# Swaps in a nanobody against a Chloroflexota protein

The target is a virulence factor domain-containing protein from Chloroflexota.

Target sequence: MATIRIMYWKEIPVQIQILDGPNSKSIQLDSRFQEGVDAIAMFDGSAGTDAYIDSWHWGKEQNITTNAETESKNLADQYNKNFPNDFVKRIRDLHRSGTRKPSPGAVDHWLN

Starting nanobody, numbered sequentially along the chain: QVQLVESGGGLVQAGGSLRLSCTASGRTVSDFILAWFRQAPGKEREFLATVIANSDYTYYMDSVKGRFTISRDKGKNTVYLQMDSLKPEDTAVYYCTALDLDDDRTYYWGQGTQVTVSS

The two are predicted to dock like this:
Amino acid sequence: MATIRIMYWKEIPVQIQILDGPNSKSIQLDSRFQEGVDAIAMFDGSAGTDAYIDSWHWGKEQNITTNAETESKNLADQYNKNFPNDFVKRIRDLHRSGTRKPSPGAVDHWLN
Amino acid sequence: QVQLVESGGGLVQAGGSLRLSCTASGRTVSDFILAWFRQAPGKEREFLATVIANSDYTYYMDSVKGRFTISRDKGKNTVYLQMDSLKPEDTAVYYCTALDLDDDRTYYWGQGTQVTVSS
């Protein structure tokens, strides 16, 4: 039985991991996600502090009963293609308005 | 139960290079957040660089960016810090740490390795 989980920096997805027993495999999302982490970390004061390291979290694990490689690739493609290109701006706006939730999965609804 | 052991420290002249190693035992740390810190005499511990679990994503503090490179060898359960263009202000005890995101976010620390840079 395999599971899929997403590594987030706060609410920003960065990597998809497939776990199959003792084996793990990772798919790095597009570089714009890493760049977004850097931009938001500079913006919210996390850069250069212990908070930067402390903000990495696994999101919710999902059990996979079908082809895990295909499902993980499709999930990665979905984030790469459909996650808003302006997500950095959106997070900054939420932060300034006091409505930002900087936790795993908080903005995944933006994929819809 | 993870033990981290740093090695590769020593005395080097300014402008020189050293490669630090940190080998983990007890468990595989490929899914951990791996990082290097240092502490100079009379100063607080300083974060330097990190490599993210199961990826090549790295982040560096400005003070070492371009001079230091963090990397790892998953087969040897080891993380490295390549330090180039060393300066006297890089003199410190260097520590590696591994953060286990799955086990109540437990931090593991090594005992440190001394790096001394002379002019």

All structures and binding changes here are computed predictions, unconfirmed by measurement.

## I33F+A53T

After I33F+A53T, the binder is predicted to hold the target more loosely than the baseline, our starting design. In CDR1, F33 touches the same target residues as isoleucine: M7, I53 and W56. In CDR2, T53 loses alanine's backbone hydrogen bond to target Q15. Both larger side chains may fit poorly, and we drop the pair.

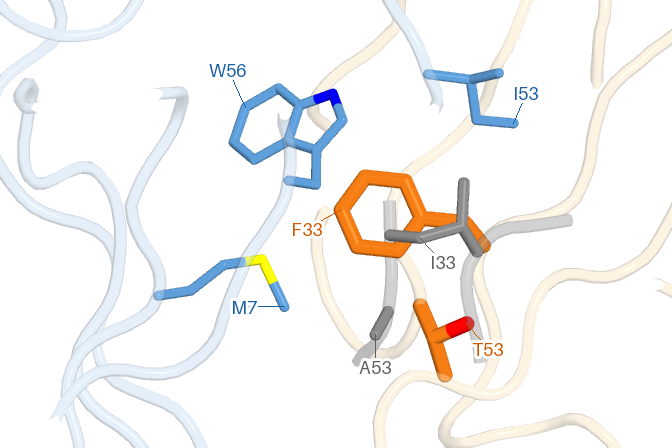
I33F+A53T near target M7, I53 and W56, with old side chains gray, new ones orange and target residues blue. Here and below, any dashes link polar atoms that lie close in one sampled model; the text follows the consensus of the predictions, so the two can differ.

## N54L+D102L

With N54L+D102L in place, modelled binding weakens. CDR2 position 54 trades hydrogen bonds to target S24 and S26 for packing against Q17 and W58. In CDR3, L102 cannot keep aspartate's salt bridge to target R5 and finds no lasting partner. The new packing apparently fails to repay these losses, so the baseline stays.

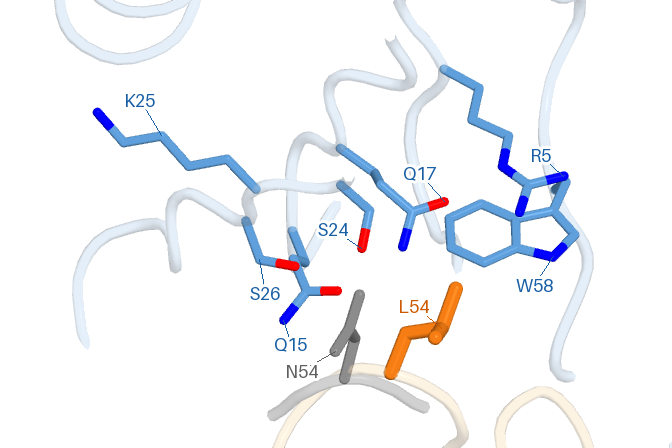
N54L among target Q15, Q17, S24, S26 and W58.

## D31V+R105Q

I expect D31V+R105Q to weaken binding. CDR1 position 31 exchanges a hydrogen bond to target Q17 for contact with W58. In CDR3, Q105 keeps arginine's hydrogen bonds to target H57 and the backbone of D54 and W56, but no longer rests against H57. Either swap could be responsible, and neither is kept.

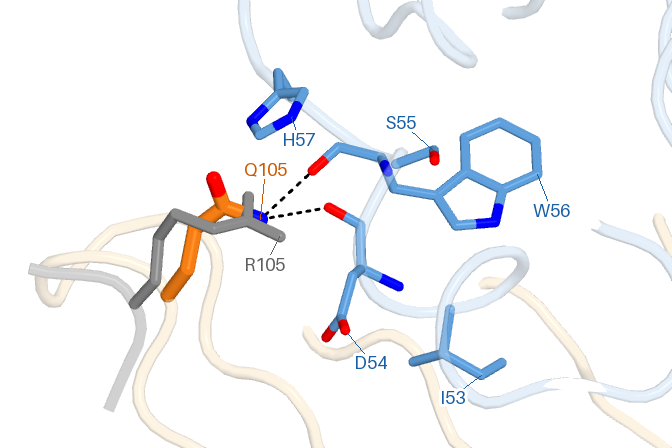
R105Q beside target D54, W56 and H57.

## A53P

The prediction for A53P is higher affinity. Proline preserves the backbone hydrogen bond to target Q15 and adds contact with M7. Its ring suits this nonpolar neighbor and may also stiffen CDR2 in a useful shape. This candidate becomes the baseline.

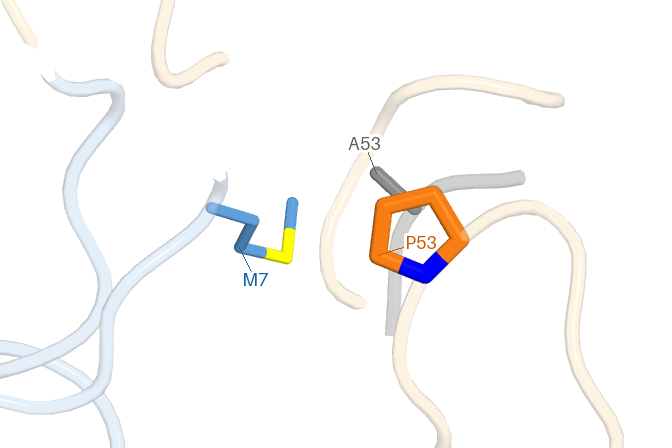
A53P next to target M7.

## N54L+R105Y

After N54L+R105Y, the computed hold is far looser than the baseline's. L54 lies against the target strands but loses the hydrogen bond to S26. Y105 only grazes target H57, giving up all of arginine's hydrogen bonds, and binder Y57 loses its bond to target D38. So much lost polar contact plausibly explains the drop, and we discard both swaps.

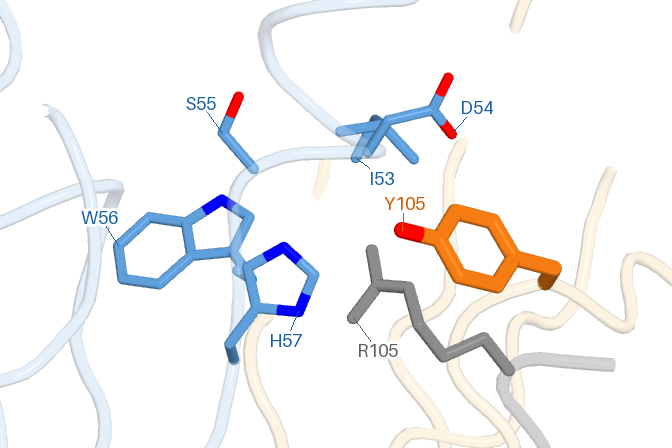
R105Y beside target D54, W56 and H57.

## Y57L

With Y57L, the binder is predicted to bind less tightly. This CDR2 tyrosine touches target Q34 and W56 and hydrogen-bonds to D38. Leucine touches Q28 and Q34 but has no polar group, which probably suits these surroundings poorly. Tyrosine stays.

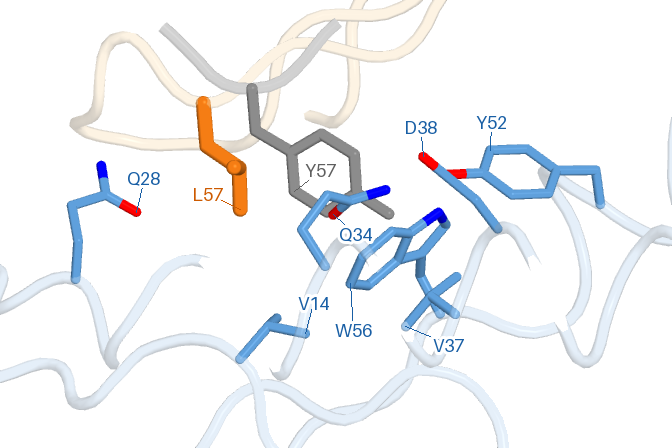
Y57L near target Q28, Q34, D38 and W56.

## Y59R+Y107R

I expect Y59R+Y107R to strengthen binding. In CDR2, R59 retains tyrosine's packing against target D38 and Y52 and adds a salt bridge to D38. In CDR3, R107 still touches target I53, while a hydrogen bond to D54 gives way to salt bridges with D50 and D54. Arginine suits these acidic helices because it supplies both charge and a long stem for packing. Both swaps join the baseline.

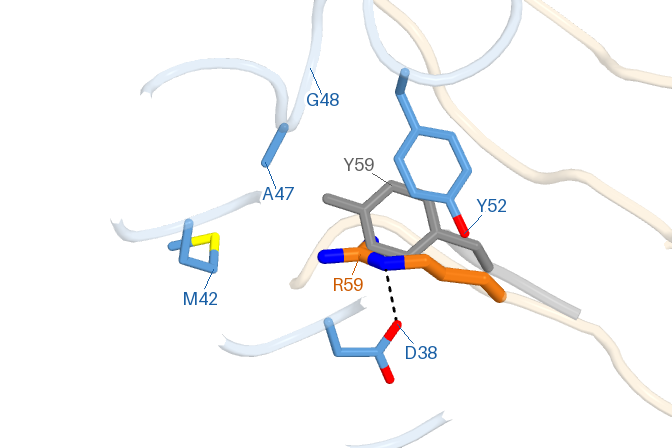
Y59R near target D38 and Y52.

## Y57F+R59Y

Y57F+R59Y is predicted to reduce affinity. Lacking a hydroxyl, F57 keeps its packing but loses hydrogen bonds to target D38 and Y52. Restoring tyrosine at binder position 59 removes the salt bridge to D38. Neither position now offers that aspartate a polar partner, a likely cost, so the baseline stands.

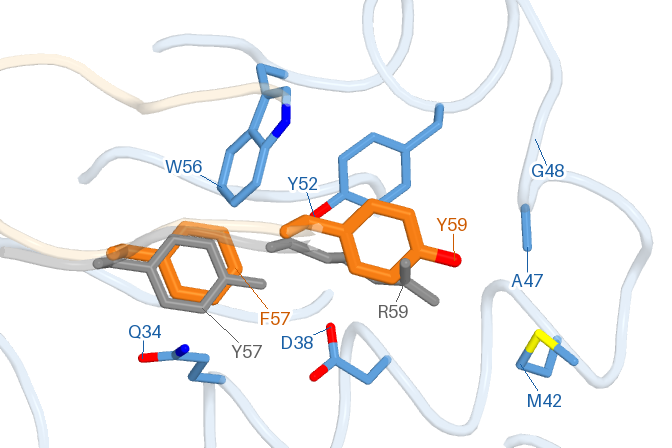
Y57F+R59Y near target Q34, D38, Y52 and W56.

## N54F+Y57N

After N54F+Y57N, the modelled hold is tighter than the baseline's. F54 gives up a backbone hydrogen bond to target Q15 but spreads its ring across M7, Q17 and W58. N57 replaces tyrosine's contacts with a hydrogen bond to target Q34, and neighboring binder S55 now bonds to Q15. Broad aromatic packing and a compact polar partner could both help. We carry the pair forward without crediting either alone.

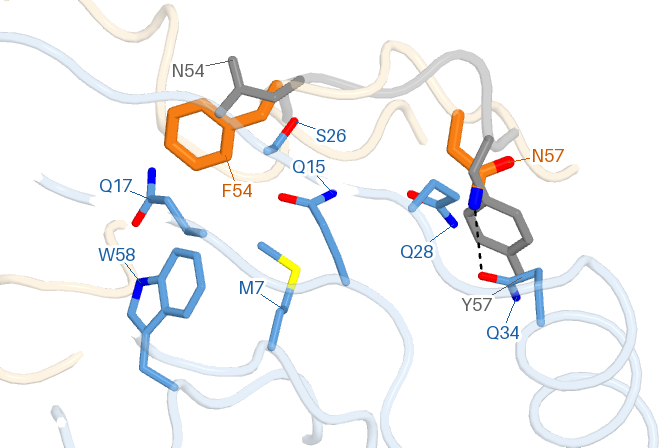
N54F+Y57N among target M7, Q17, Q34 and W58.

## I52L

With I52L, predicted binding is weaker. In CDR2, isoleucine touches target M7 and W56, whereas leucine reaches only W56. Binder F54 and L101 also lose M7. The two isomers are similarly hydrophobic, so the position of the branch seems to matter, and we keep isoleucine.

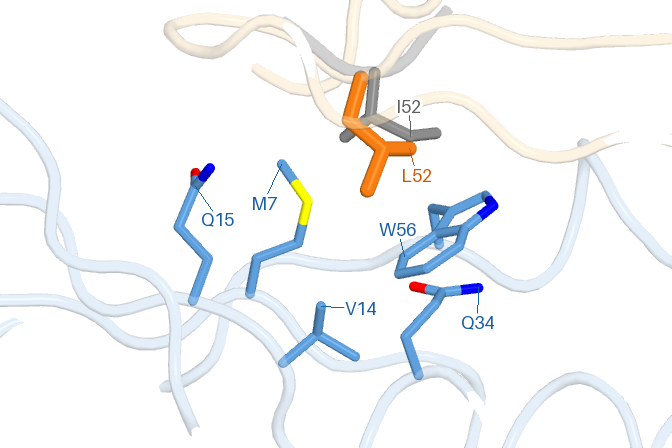
I52L near target M7 and W56.

## L99W+R105E

My expectation is that L99W+R105E weakens binding. In CDR3, W99 retains leucine's contact with target I53, adds D54 and hydrogen-bonds to the W56 backbone. E105 holds target H57 but loses both backbone partners, since its carboxylate cannot donate hydrogen bonds as arginine does. That loss may outweigh tryptophan's additions, and neither swap is retained.

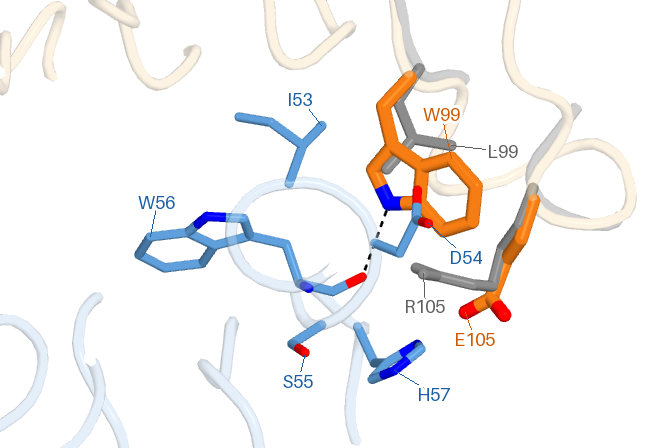
L99W+R105E beside target I53, D54, W56 and H57.

## R107F

The computed effect of R107F is lower affinity. Phenylalanine still touches target I53 but cannot form salt bridges with D50 and D54. Binder R105 picks up a bridge to D54, apparently too little to compensate. The baseline is unchanged.

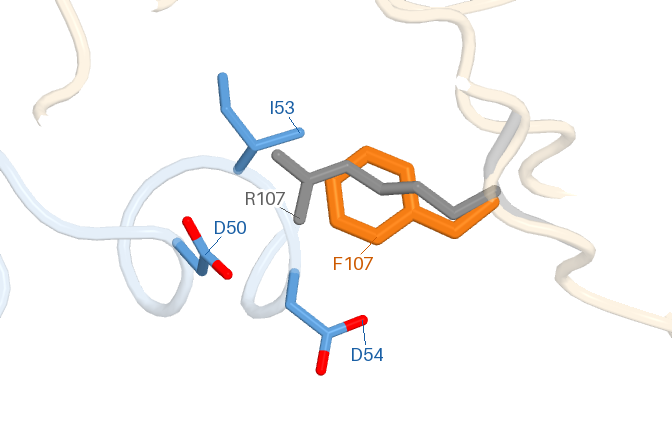
R107F beside target D50, I53 and D54.

## R107L

After R107L, the binder is predicted to hold far more loosely than the baseline. Leucine loses the same salt bridges and scarcely reaches target I53. Its poorer result compared with phenylalanine suggests that both packing and charge count here. R107 stays.

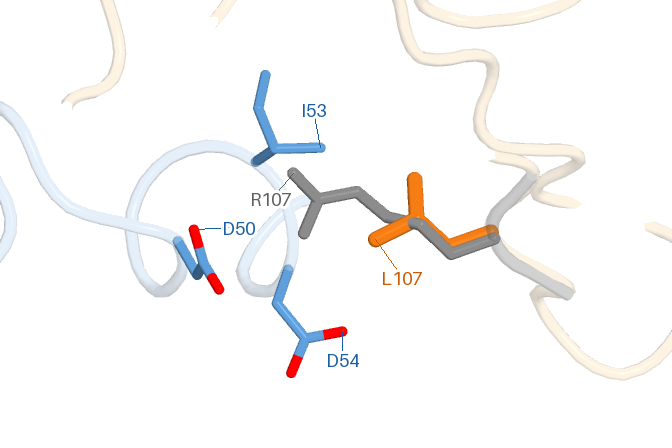
R107L beside target D50, I53 and D54.

## I52L+R105Y

With I52L+R105Y, modelled binding is much weaker. L52 again misses target M7. Y105 rests against target H57 and bonds to the W58 backbone, but loses arginine's hydrogen bonds. The drop exceeds that of I52L alone, which suggests that tyrosine adds its own penalty. We discard both.

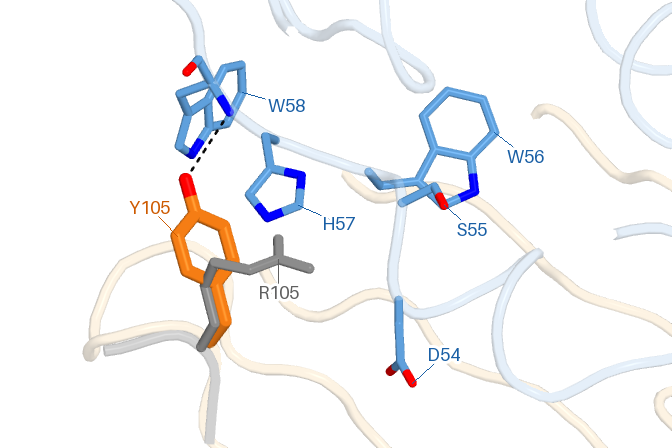
R105Y near target D54, W56, H57 and W58.

## R105K

I expect R105K to weaken binding. Lysine keeps the positive charge but makes no persistent target contact. Arginine's flat guanidinium group, able to donate several hydrogen bonds while resting against target H57, seems to matter beyond its charge. The baseline keeps R105.

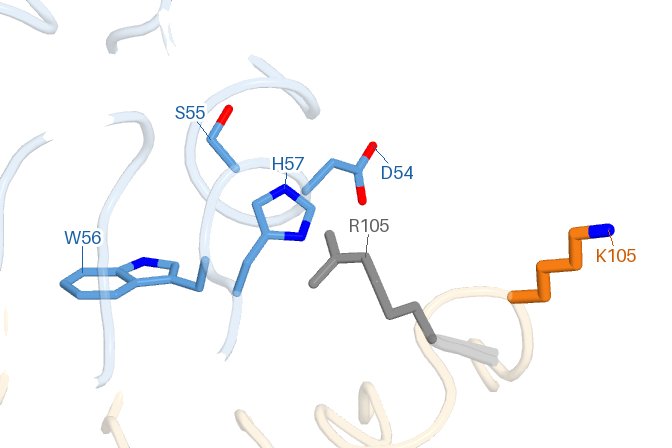
R105K near target D54, W56 and H57.

## I33T

I33T is modelled as affinity-reducing. Threonine keeps target I53 but loses W56, and binder S55 loses its hydrogen bonds to target Q15 and Q28. A smaller, polar side chain probably covers this hydrophobic patch less well, so I33 stays.

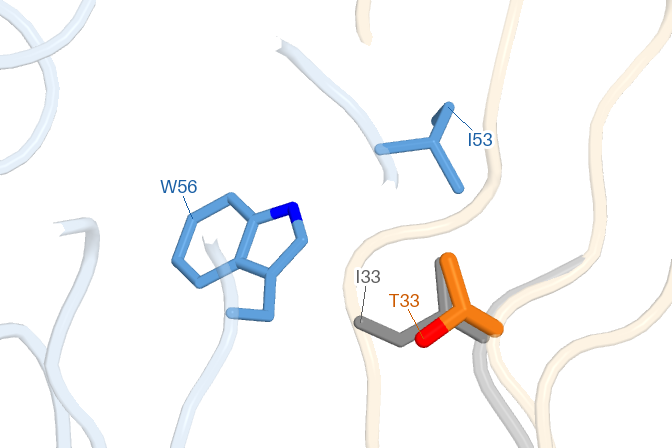
I33T near target I53 and W56.

## I33V+F54L

After I33V+F54L, the predicted hold is looser than the baseline's. V33 touches target I53 and W56, as isoleucine does. L54 keeps target Q17 and gains a backbone hydrogen bond to S26, but loses M7 and W58. The missing ring is the likelier cause, though valine may contribute, and we keep neither swap.

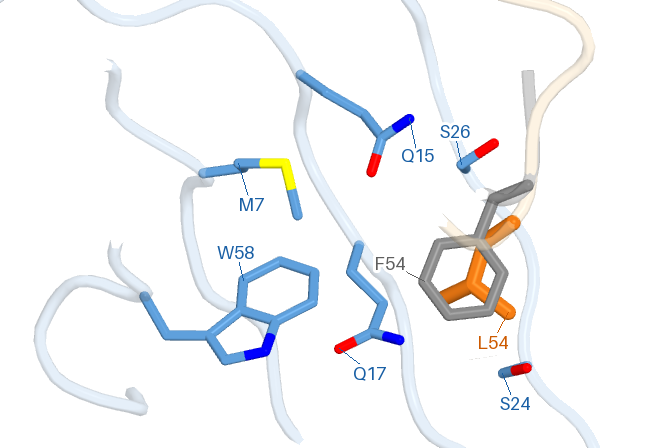
F54L among target M7, Q17, S26 and W58.

## The resulting design

The best design carries A53P+N54F+Y57N+Y59R+Y107R. It is predicted to bind far better than the start, with a confidently modelled interface.

Final sequence: QVQLVESGGGLVQAGGSLRLSCTASGRTVSDFILAWFRQAPGKEREFLATVIPFSDNTRYMDSVKGRFTISRDKGKNTVYLQMDSLKPEDTAVYYCTALDLDDDRTRYWGQGTQVTVSS

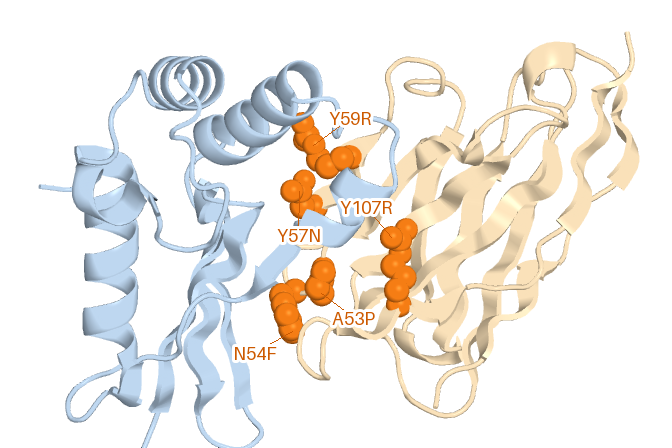
The final complex, with the target pale blue, the binder pale orange and side chains that differ from the start as orange spheres.

## What this target wants

The predictions favor well-fitted hydrophobic side chains over target M7, I53, W56 and W58. The binder supplies isoleucine at 33 and 52, phenylalanine at 54 and leucine at 99 and 101, with proline at 53 and support from framework F37 and F47.

Around this patch, they favor matched polar partners: binder R59 for target D38, R107 for D50 and D54, and R105 for H57 and the nearby backbone. Binder D102 pairs with target R5, and N57 with Q34. The evidence for F54, N57, R59 and D102 comes only from paired swaps.

The predictions argue against replacing these arginines, even with lysine at 105, against leaving position 57 without a polar group, and against assuming that similar hydrophobic residues are interchangeable.